Designing a minibinder against Regulator of sigma D

The starting design is a helical minibinder of 86 residues, modelled with its second and third helices lying against helices of the target, Regulator of sigma D from Gammaproteobacteria. All structures here, and every gain, loss or lack of change in binding, are computed rather than measured.

Target: MLERCKTAQERWGGVHDIIDRWLKQRQHLIESWVTLRDLEEYTQMDTPKIQHLCELLVDYVSVGHFNVYEQLALEAQEFKDDSALKLLNELMPEIDESTEVALEFNDKYDTQKHVSAQLEALPCSMKTLAVVMAERFQLEDRLIEELHEAHSEKSA

Starting design: MDEEEIEDFIRELERQEEDPDDSRNIRAILKIYLREFLYFRRLAKRSEDDSDDGDDEEKVRELKEEAKMFKEFMREDIEEAEEMRR

Here is the predicted structure of the unmutated complex.
Amino acid sequence: MLERCKTAQERWGGVHDIIDRWLKQRQHLIESWVTLRDLEEYTQMDTPKIQHLCELLVDYVSVGHFNVYEQLALEAQEFKDDSALKLLNELMPEIDESTEVALEFNDKYDTQKHVSAQLEALPCSMKTLAVVMAERFQLEDRLIEELHEAHSEKSA
Amino acid sequence: MDEEEIEDFIRELERQEEDPDDSRNIRAILKIYLREFLYFRRLAKRSEDDSDDGDDEEKVRELKEEAKMFKEFMREDIEEAEEMRR
């Protein structure tokens, strides 16, 4: 069968799948952060877990900027929803700033050499990351609600 | 970082890659694209805010096109990385 996705429902199902997979990445990112926070002390033996957090962090923010936000914008454009597009443009500077914080965290902990050099600062760096990412998640949830759920024929 | 510098860096990563599916190299590339994407987007926004008469409109357009190019590179690499991870 040539066309598995001929209906509009199958097209928008692809956007739902993209968002669902991305939010699972967010859950894994949060779980990785919590696992590290729950350790009482950090040693060089924790380097694999610290690098794993860095990997999940890069993956999450990359998929957001590169795939999710793009799909939300395209969806709002197809509905000619100018207020949704304005919301996206208003929130994006704060999201961008949070991505810079995430990249700075990655610079500190992305390799064994960097982890060794910055291990004492890790608790503070993780707290900064958590505050910034929690705010980012709230902005992203607003984008999903306003740009995607509008297509579900739900209105507030 | 200009286009030639980006190409040189990518070529160096490919030369250092011992496993073509090494996800650590892919993530290093993603970080570069993210930084360049954000840098050009910030420059474009500052140019819009600082210029009333738009002497820099062509520069703003070029900066936005640079950011769009890095976004397209990220899309291709992320899709490849996700397919390999499963």

On the binder's helix 2, Arg27, Lys31, Arg35, Arg41 and Arg42 pair with acidic target residues, while Leu30, Leu34, Phe37 and Leu38 supply nonpolar packing. Helix 3 gathers Lys71, Met74, Arg75 and Ile78 around the target's Phe66. Each variant makes one edit to the binder and is compared with the working design, the best so far.

1. What happens on changing arginine 35 to isoleucine? Result: The edit is predicted to weaken binding. In helix 2, Arg35 rests on the target's Leu103 and forms a salt bridge with Asp107. Isoleucine cannot supply that charge, a plausible cause, although the variant has no reliable pose to inspect.

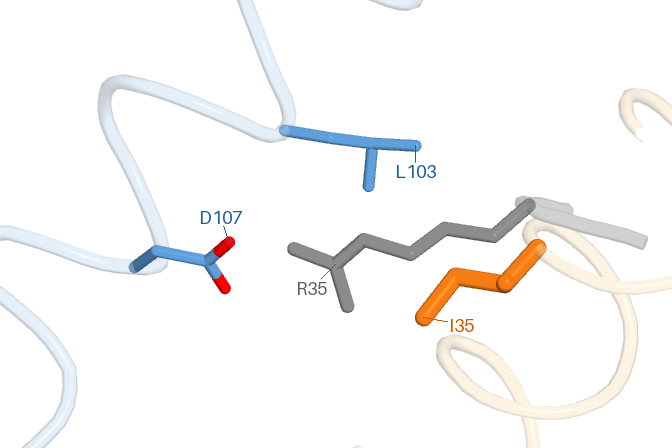
Arginine 35 to isoleucine beside the target's Leu103 and Asp107, with the old side chain gray, the new one orange and target residues blue. In every panel, a dashed line is a polar contact in that particular model; only those that persist from model to model count as bonds in the text.

2. How does glutamate 72 to lysine fare? Result: Predicted affinity decreases. Glu72, in helix 3, has no consistent contact with the target, and the lysine variant cannot be placed with confidence. The contacts leave this loss unexplained.

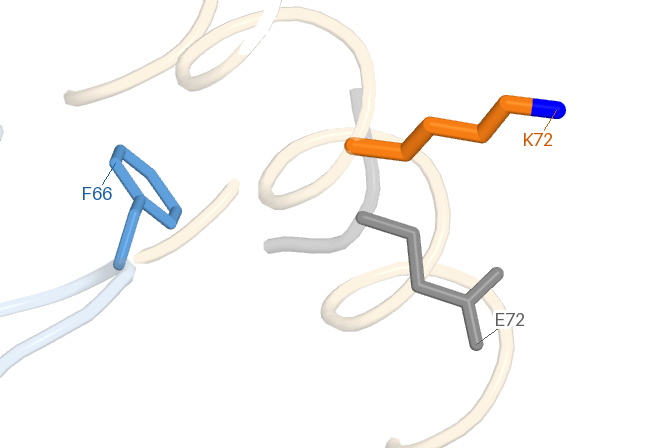
Glutamate 72 to lysine, shown with the target's Phe66.

3. What follows from arginine 41 to proline? Result: The edit is predicted to be deleterious. Arg41 lies against the target's Met92 and pairs with Asp96. Proline removes the charge and lacks the backbone hydrogen-bond donor that helix 2 needs. Either could matter, and the variant's pose is too uncertain to tell.

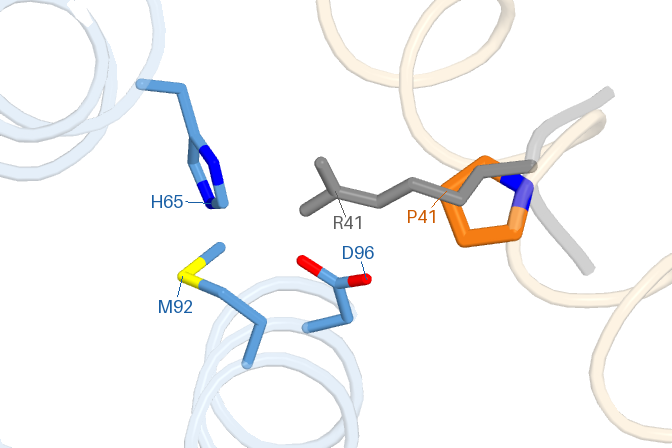
Arginine 41 to proline, with the target's His65, Met92 and Asp96.

4. What is the effect of lysine 31 to glutamine? Result: Binding is predicted to weaken. From helix 2, Lys31 touches the target's Val58, Leu103 and Asn106 and forms salt bridges with Asp107 and Asp110. No dependable pose emerges with glutamine, which suggests that a neutral amide is a poor substitute beside these aspartates.

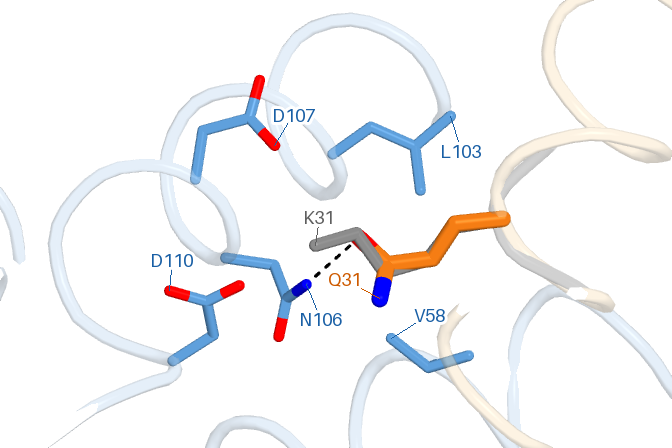
Lysine 31 to glutamine, with the target's Val58, Leu103, Asn106, Asp107 and Asp110.

5. What about leucine 38 to tyrosine? Result: This edit is predicted to be damaging. Leu38, in helix 2, fits against the target's Asp96, Thr99 and Glu100. The larger, rigid ring may crowd that spot, though the model gives no trustworthy placement of the variant.

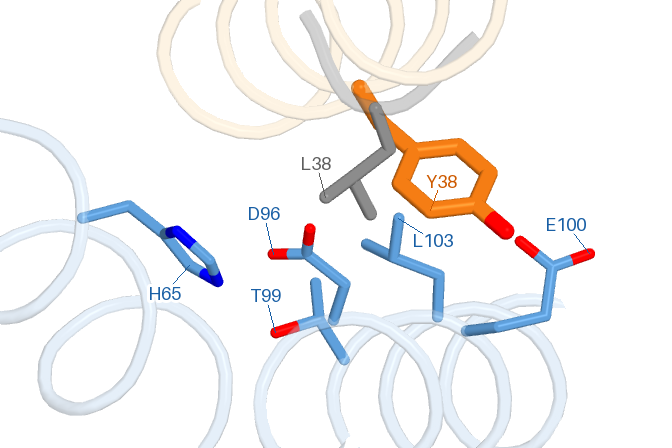
Leucine 38 to tyrosine, with the target's His65, Asp96, Thr99, Glu100 and Leu103.

6. What does arginine 27 to tyrosine do? Result: Predicted affinity increases. Arg27, in helix 2, forms salt bridges with the target's Glu55 and Asp59. Tyrosine gives these up but lies against both residues and Val58, so a broad ring seems to suit this surface better than a charge. The binder's Met1 and Phe9 also gain contact with the target's Met45, and Phe9 with Pro48, which may contribute. This variant becomes the working design.

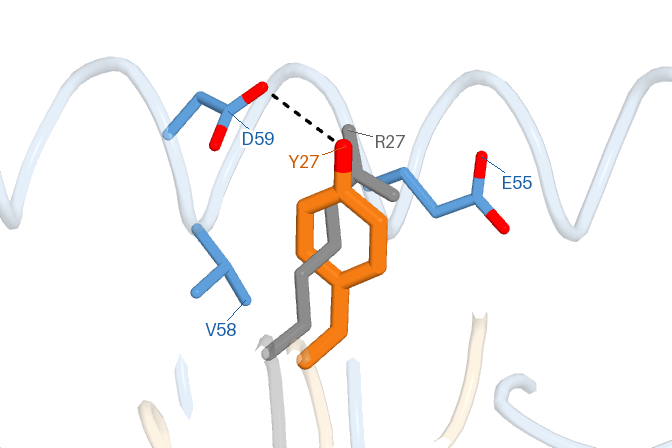
Arginine 27 to tyrosine, with the target's Glu55, Val58 and Asp59.

7. What happens with arginine 35 to glutamate? Result: The edit is predicted to weaken binding greatly. Arg35 contacts the target's Leu103 and Asp107, whereas the variant finds no convincing pose. Glutamate probably turns attraction to Asp107 into repulsion, which would explain why reversing the charge costs more than removing it with isoleucine.

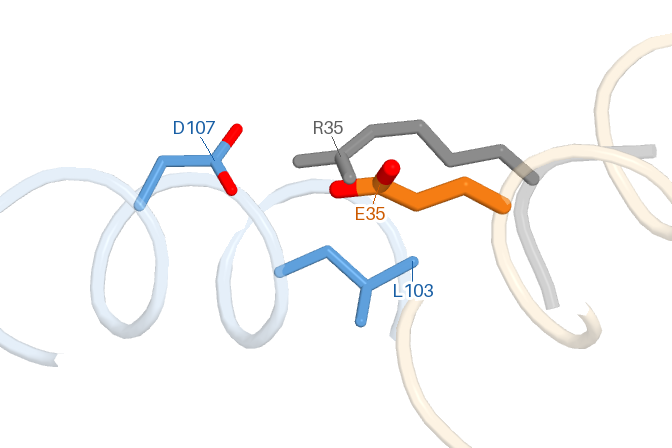
Arginine 35 to glutamate, with the target's Leu103 and Asp107.

8. How does isoleucine 10 to valine compare? Result: Predicted affinity falls. In the working design, Ile10 of helix 1 touches the target's Gln44 and Gln112. The shorter valine holds no lasting contact, and the binder's Met1 and Phe9 lose theirs, although Leu34 gains some. Isoleucine's extra reach may help seat helix 1.

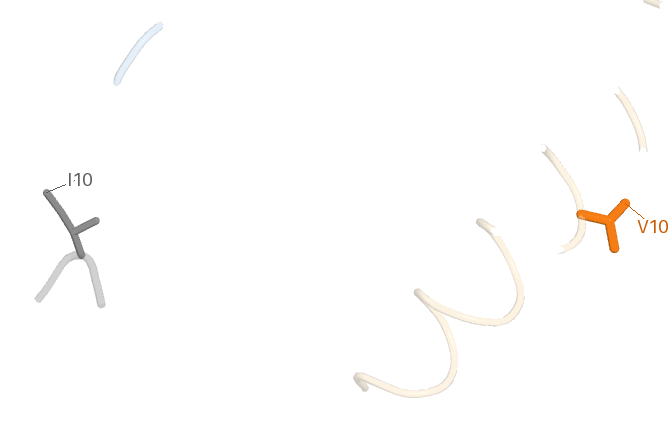
Isoleucine 10 to valine, with the old binder laid onto the new pose and no target residue near enough to draw.

9. What comes of arginine 75 to tyrosine? Result: The edit is predicted to be neutral. In helix 3, Arg75 lies on the target's Phe66, hydrogen-bonds to its backbone and pairs with Glu70. Tyrosine instead hydrogen-bonds to Asp59. The binder's Lys71 and Ile78 leave Phe66, while Tyr33 reaches it and Leu13 and Leu30 add packing elsewhere. These exchanges appear to balance, and Arg75 stays.

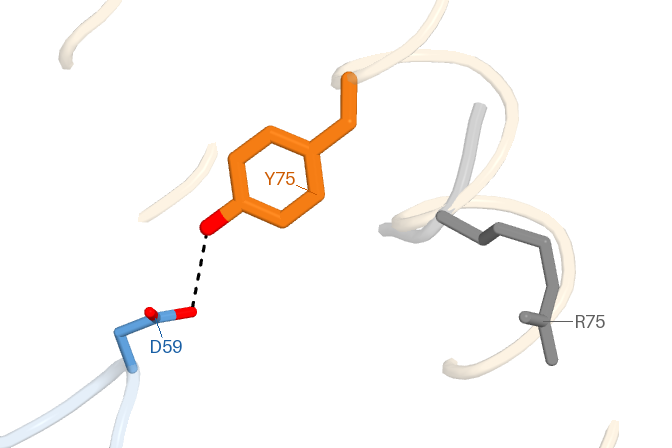
Arginine 75 to tyrosine near the target's Asp59, with the old binder laid onto the new pose.

10. What is the outcome of lysine 71 to valine? Result: Predicted affinity is about unchanged. From helix 3, Lys71 touches the target's His65 and Phe66 and pairs with Glu70. Valine only grazes Ser62, Val63 and Phe66. The binder's Leu34 and Ala67 gain contact with Phe66, perhaps offsetting the lost salt bridge and the contacts shed by Arg75 and Ile78. The edit is not kept.

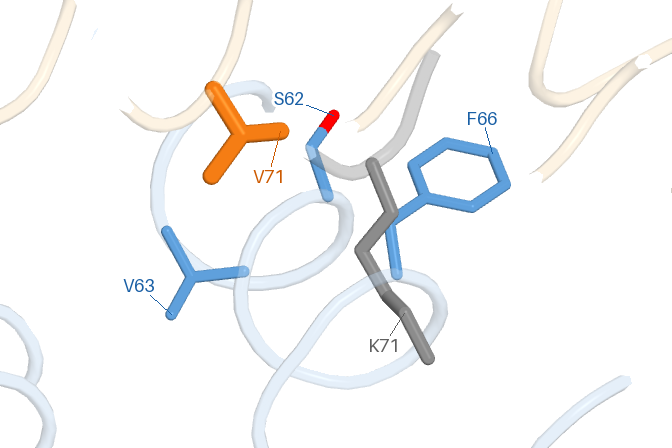
Lysine 71 to valine near the target's Ser62, Val63 and Phe66, with the old binder laid onto the new pose.

11. What about isoleucine 10 to histidine? Result: The edit is predicted to be deleterious. The polar ring does not maintain Ile10's contacts with the target's Gln44 and Gln112, and the binder's Met1 and Phe9 again come away. Together with valine, this suggests that the position needs both isoleucine's length and its aliphatic shape.

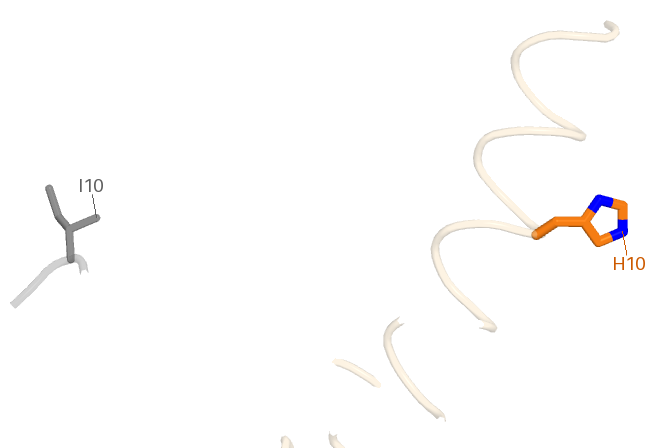
Isoleucine 10 to histidine, with the old binder laid onto the new pose and no target residue within drawing range.

12. How does arginine 75 to leucine fare? Result: It is predicted to be tolerated, with no clear gain. Leucine drops Arg75's links to the target's Phe66 and Glu70 and makes no persistent contact of its own. As with tyrosine here, the binder's Tyr33 meets Phe66 while Lys71 and Ile78 leave it, so the interface seems able to compensate. Arg75 is retained.

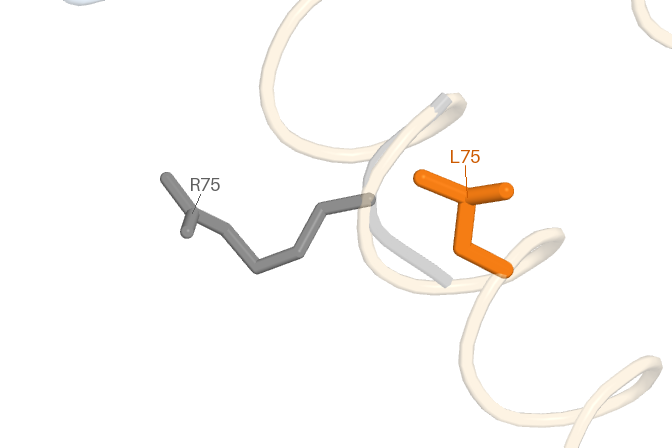
Arginine 75 to leucine, with the old binder laid onto the new pose and no target residue close enough to show.

13. What follows from methionine 74 to leucine? Result: The predicted effect is neutral. Met74, in helix 3, touches the target's Phe66, while leucine has no stable contact. The binder's Arg75 also loses its salt bridge to Glu70. Neither interaction appears essential, and the working design is unchanged.

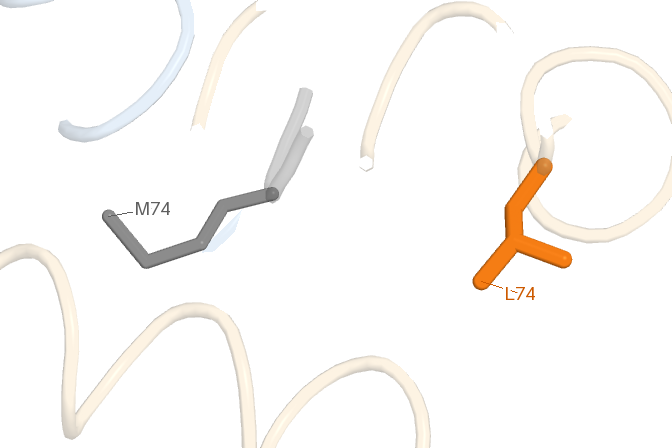
Methionine 74 to leucine, with the old binder laid onto the new pose and no target residue near enough to appear.

14. What does lysine 71 to isoleucine do? Result: The edit is predicted to strengthen binding greatly. Isoleucine gives up lysine's contacts with the target's His65 and Glu70 and settles against Ser62 and Phe66. The binder's Tyr33 and Leu34 join it on Phe66, and Leu30 meets Ser62, while Arg41 and Arg75 lose polar contacts. Since valine was neutral, removing the charge seems insufficient: isoleucine's extra carbon probably completes a nonpolar cluster around Phe66. This variant becomes the working design.

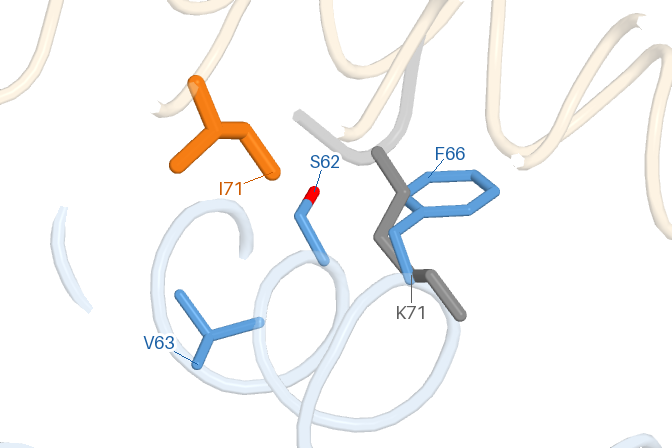
Lysine 71 to isoleucine near the target's Ser62, Val63 and Phe66, with the old binder laid onto the new pose.

15. What is the effect of lysine 68 to glutamine? Result: Predicted affinity decreases sharply. Lys68, in helix 3, only brushes the target's Phe66, Asn67 and Gln71. Glutamine lies on Phe66 and hydrogen-bonds to its backbone, but the binder's Arg75 loses a salt bridge with Asp59 and approaches the target's like-charged Arg21. That shift may outweigh the local gain, though Arg75's tolerance of earlier edits makes this explanation uncertain.

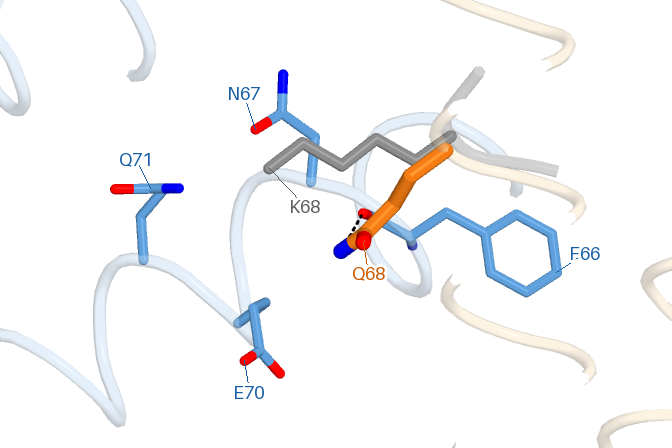
Lysine 68 to glutamine, with the target's Phe66, Asn67, Glu70 and Gln71.

16. What happens with tyrosine 33 to isoleucine? Result: The edit is predicted to be highly damaging. Both side chains reach the target's Phe66 from helix 2, but isoleucine cannot offer ring-to-ring packing. Despite new polar contacts from Arg41 and Lys68, the binder's Phe9 loses the target's Met45 and Pro48, and Ile10 loses Gln44. Tyrosine's bulk may therefore also help position helix 1.

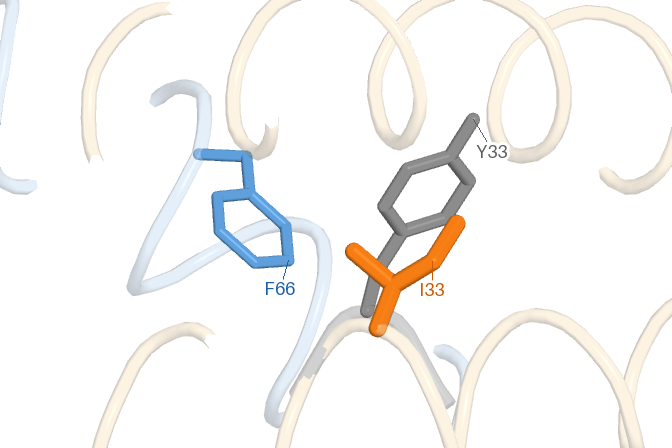
Tyrosine 33 to isoleucine, with the target's Phe66.

The best design overall is variant 14, which carries arginine 27 to tyrosine and lysine 71 to isoleucine. Its interface is modelled with confidence, and it is predicted to bind far more strongly than the starting design.

Final design: MDEEEIEDFIRELERQEEDPDDSRNIYAILKIYLREFLYFRRLAKRSEDDSDDGDDEEKVRELKEEAKMFIEFMREDIEEAEEMRR

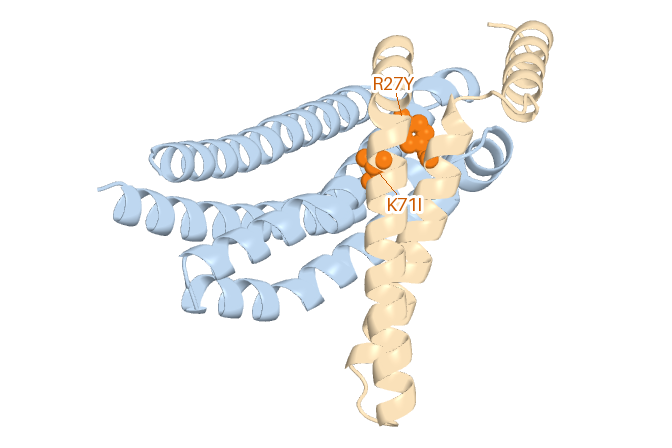
The whole final complex, with the target pale blue, the binder pale orange and the side chains that differ from the start as orange spheres.

Against this target, the predictions favor a nonpolar cluster around its Phe66, with the binder's Ile71 and aromatic Tyr33 alongside Leu34 and Phe37. They favor tyrosine at binder position 27, over the target's Glu55 and Val58, and isoleucine at 10, against Gln44 and Gln112. They also favor positive side chains at 31 and 35, facing the target's Asp107 and Asp110, and keeping Arg41 opposite Asp96. Binder positions 74 and 75 appear more forgiving, at least before Ile71 is introduced. The predictions argue against an acid at 35, proline at 41, a bulky ring at 38 and valine or histidine at 10. They also discourage glutamine at 68 and lysine at 72, even though the original residues there have little or no contact with the target.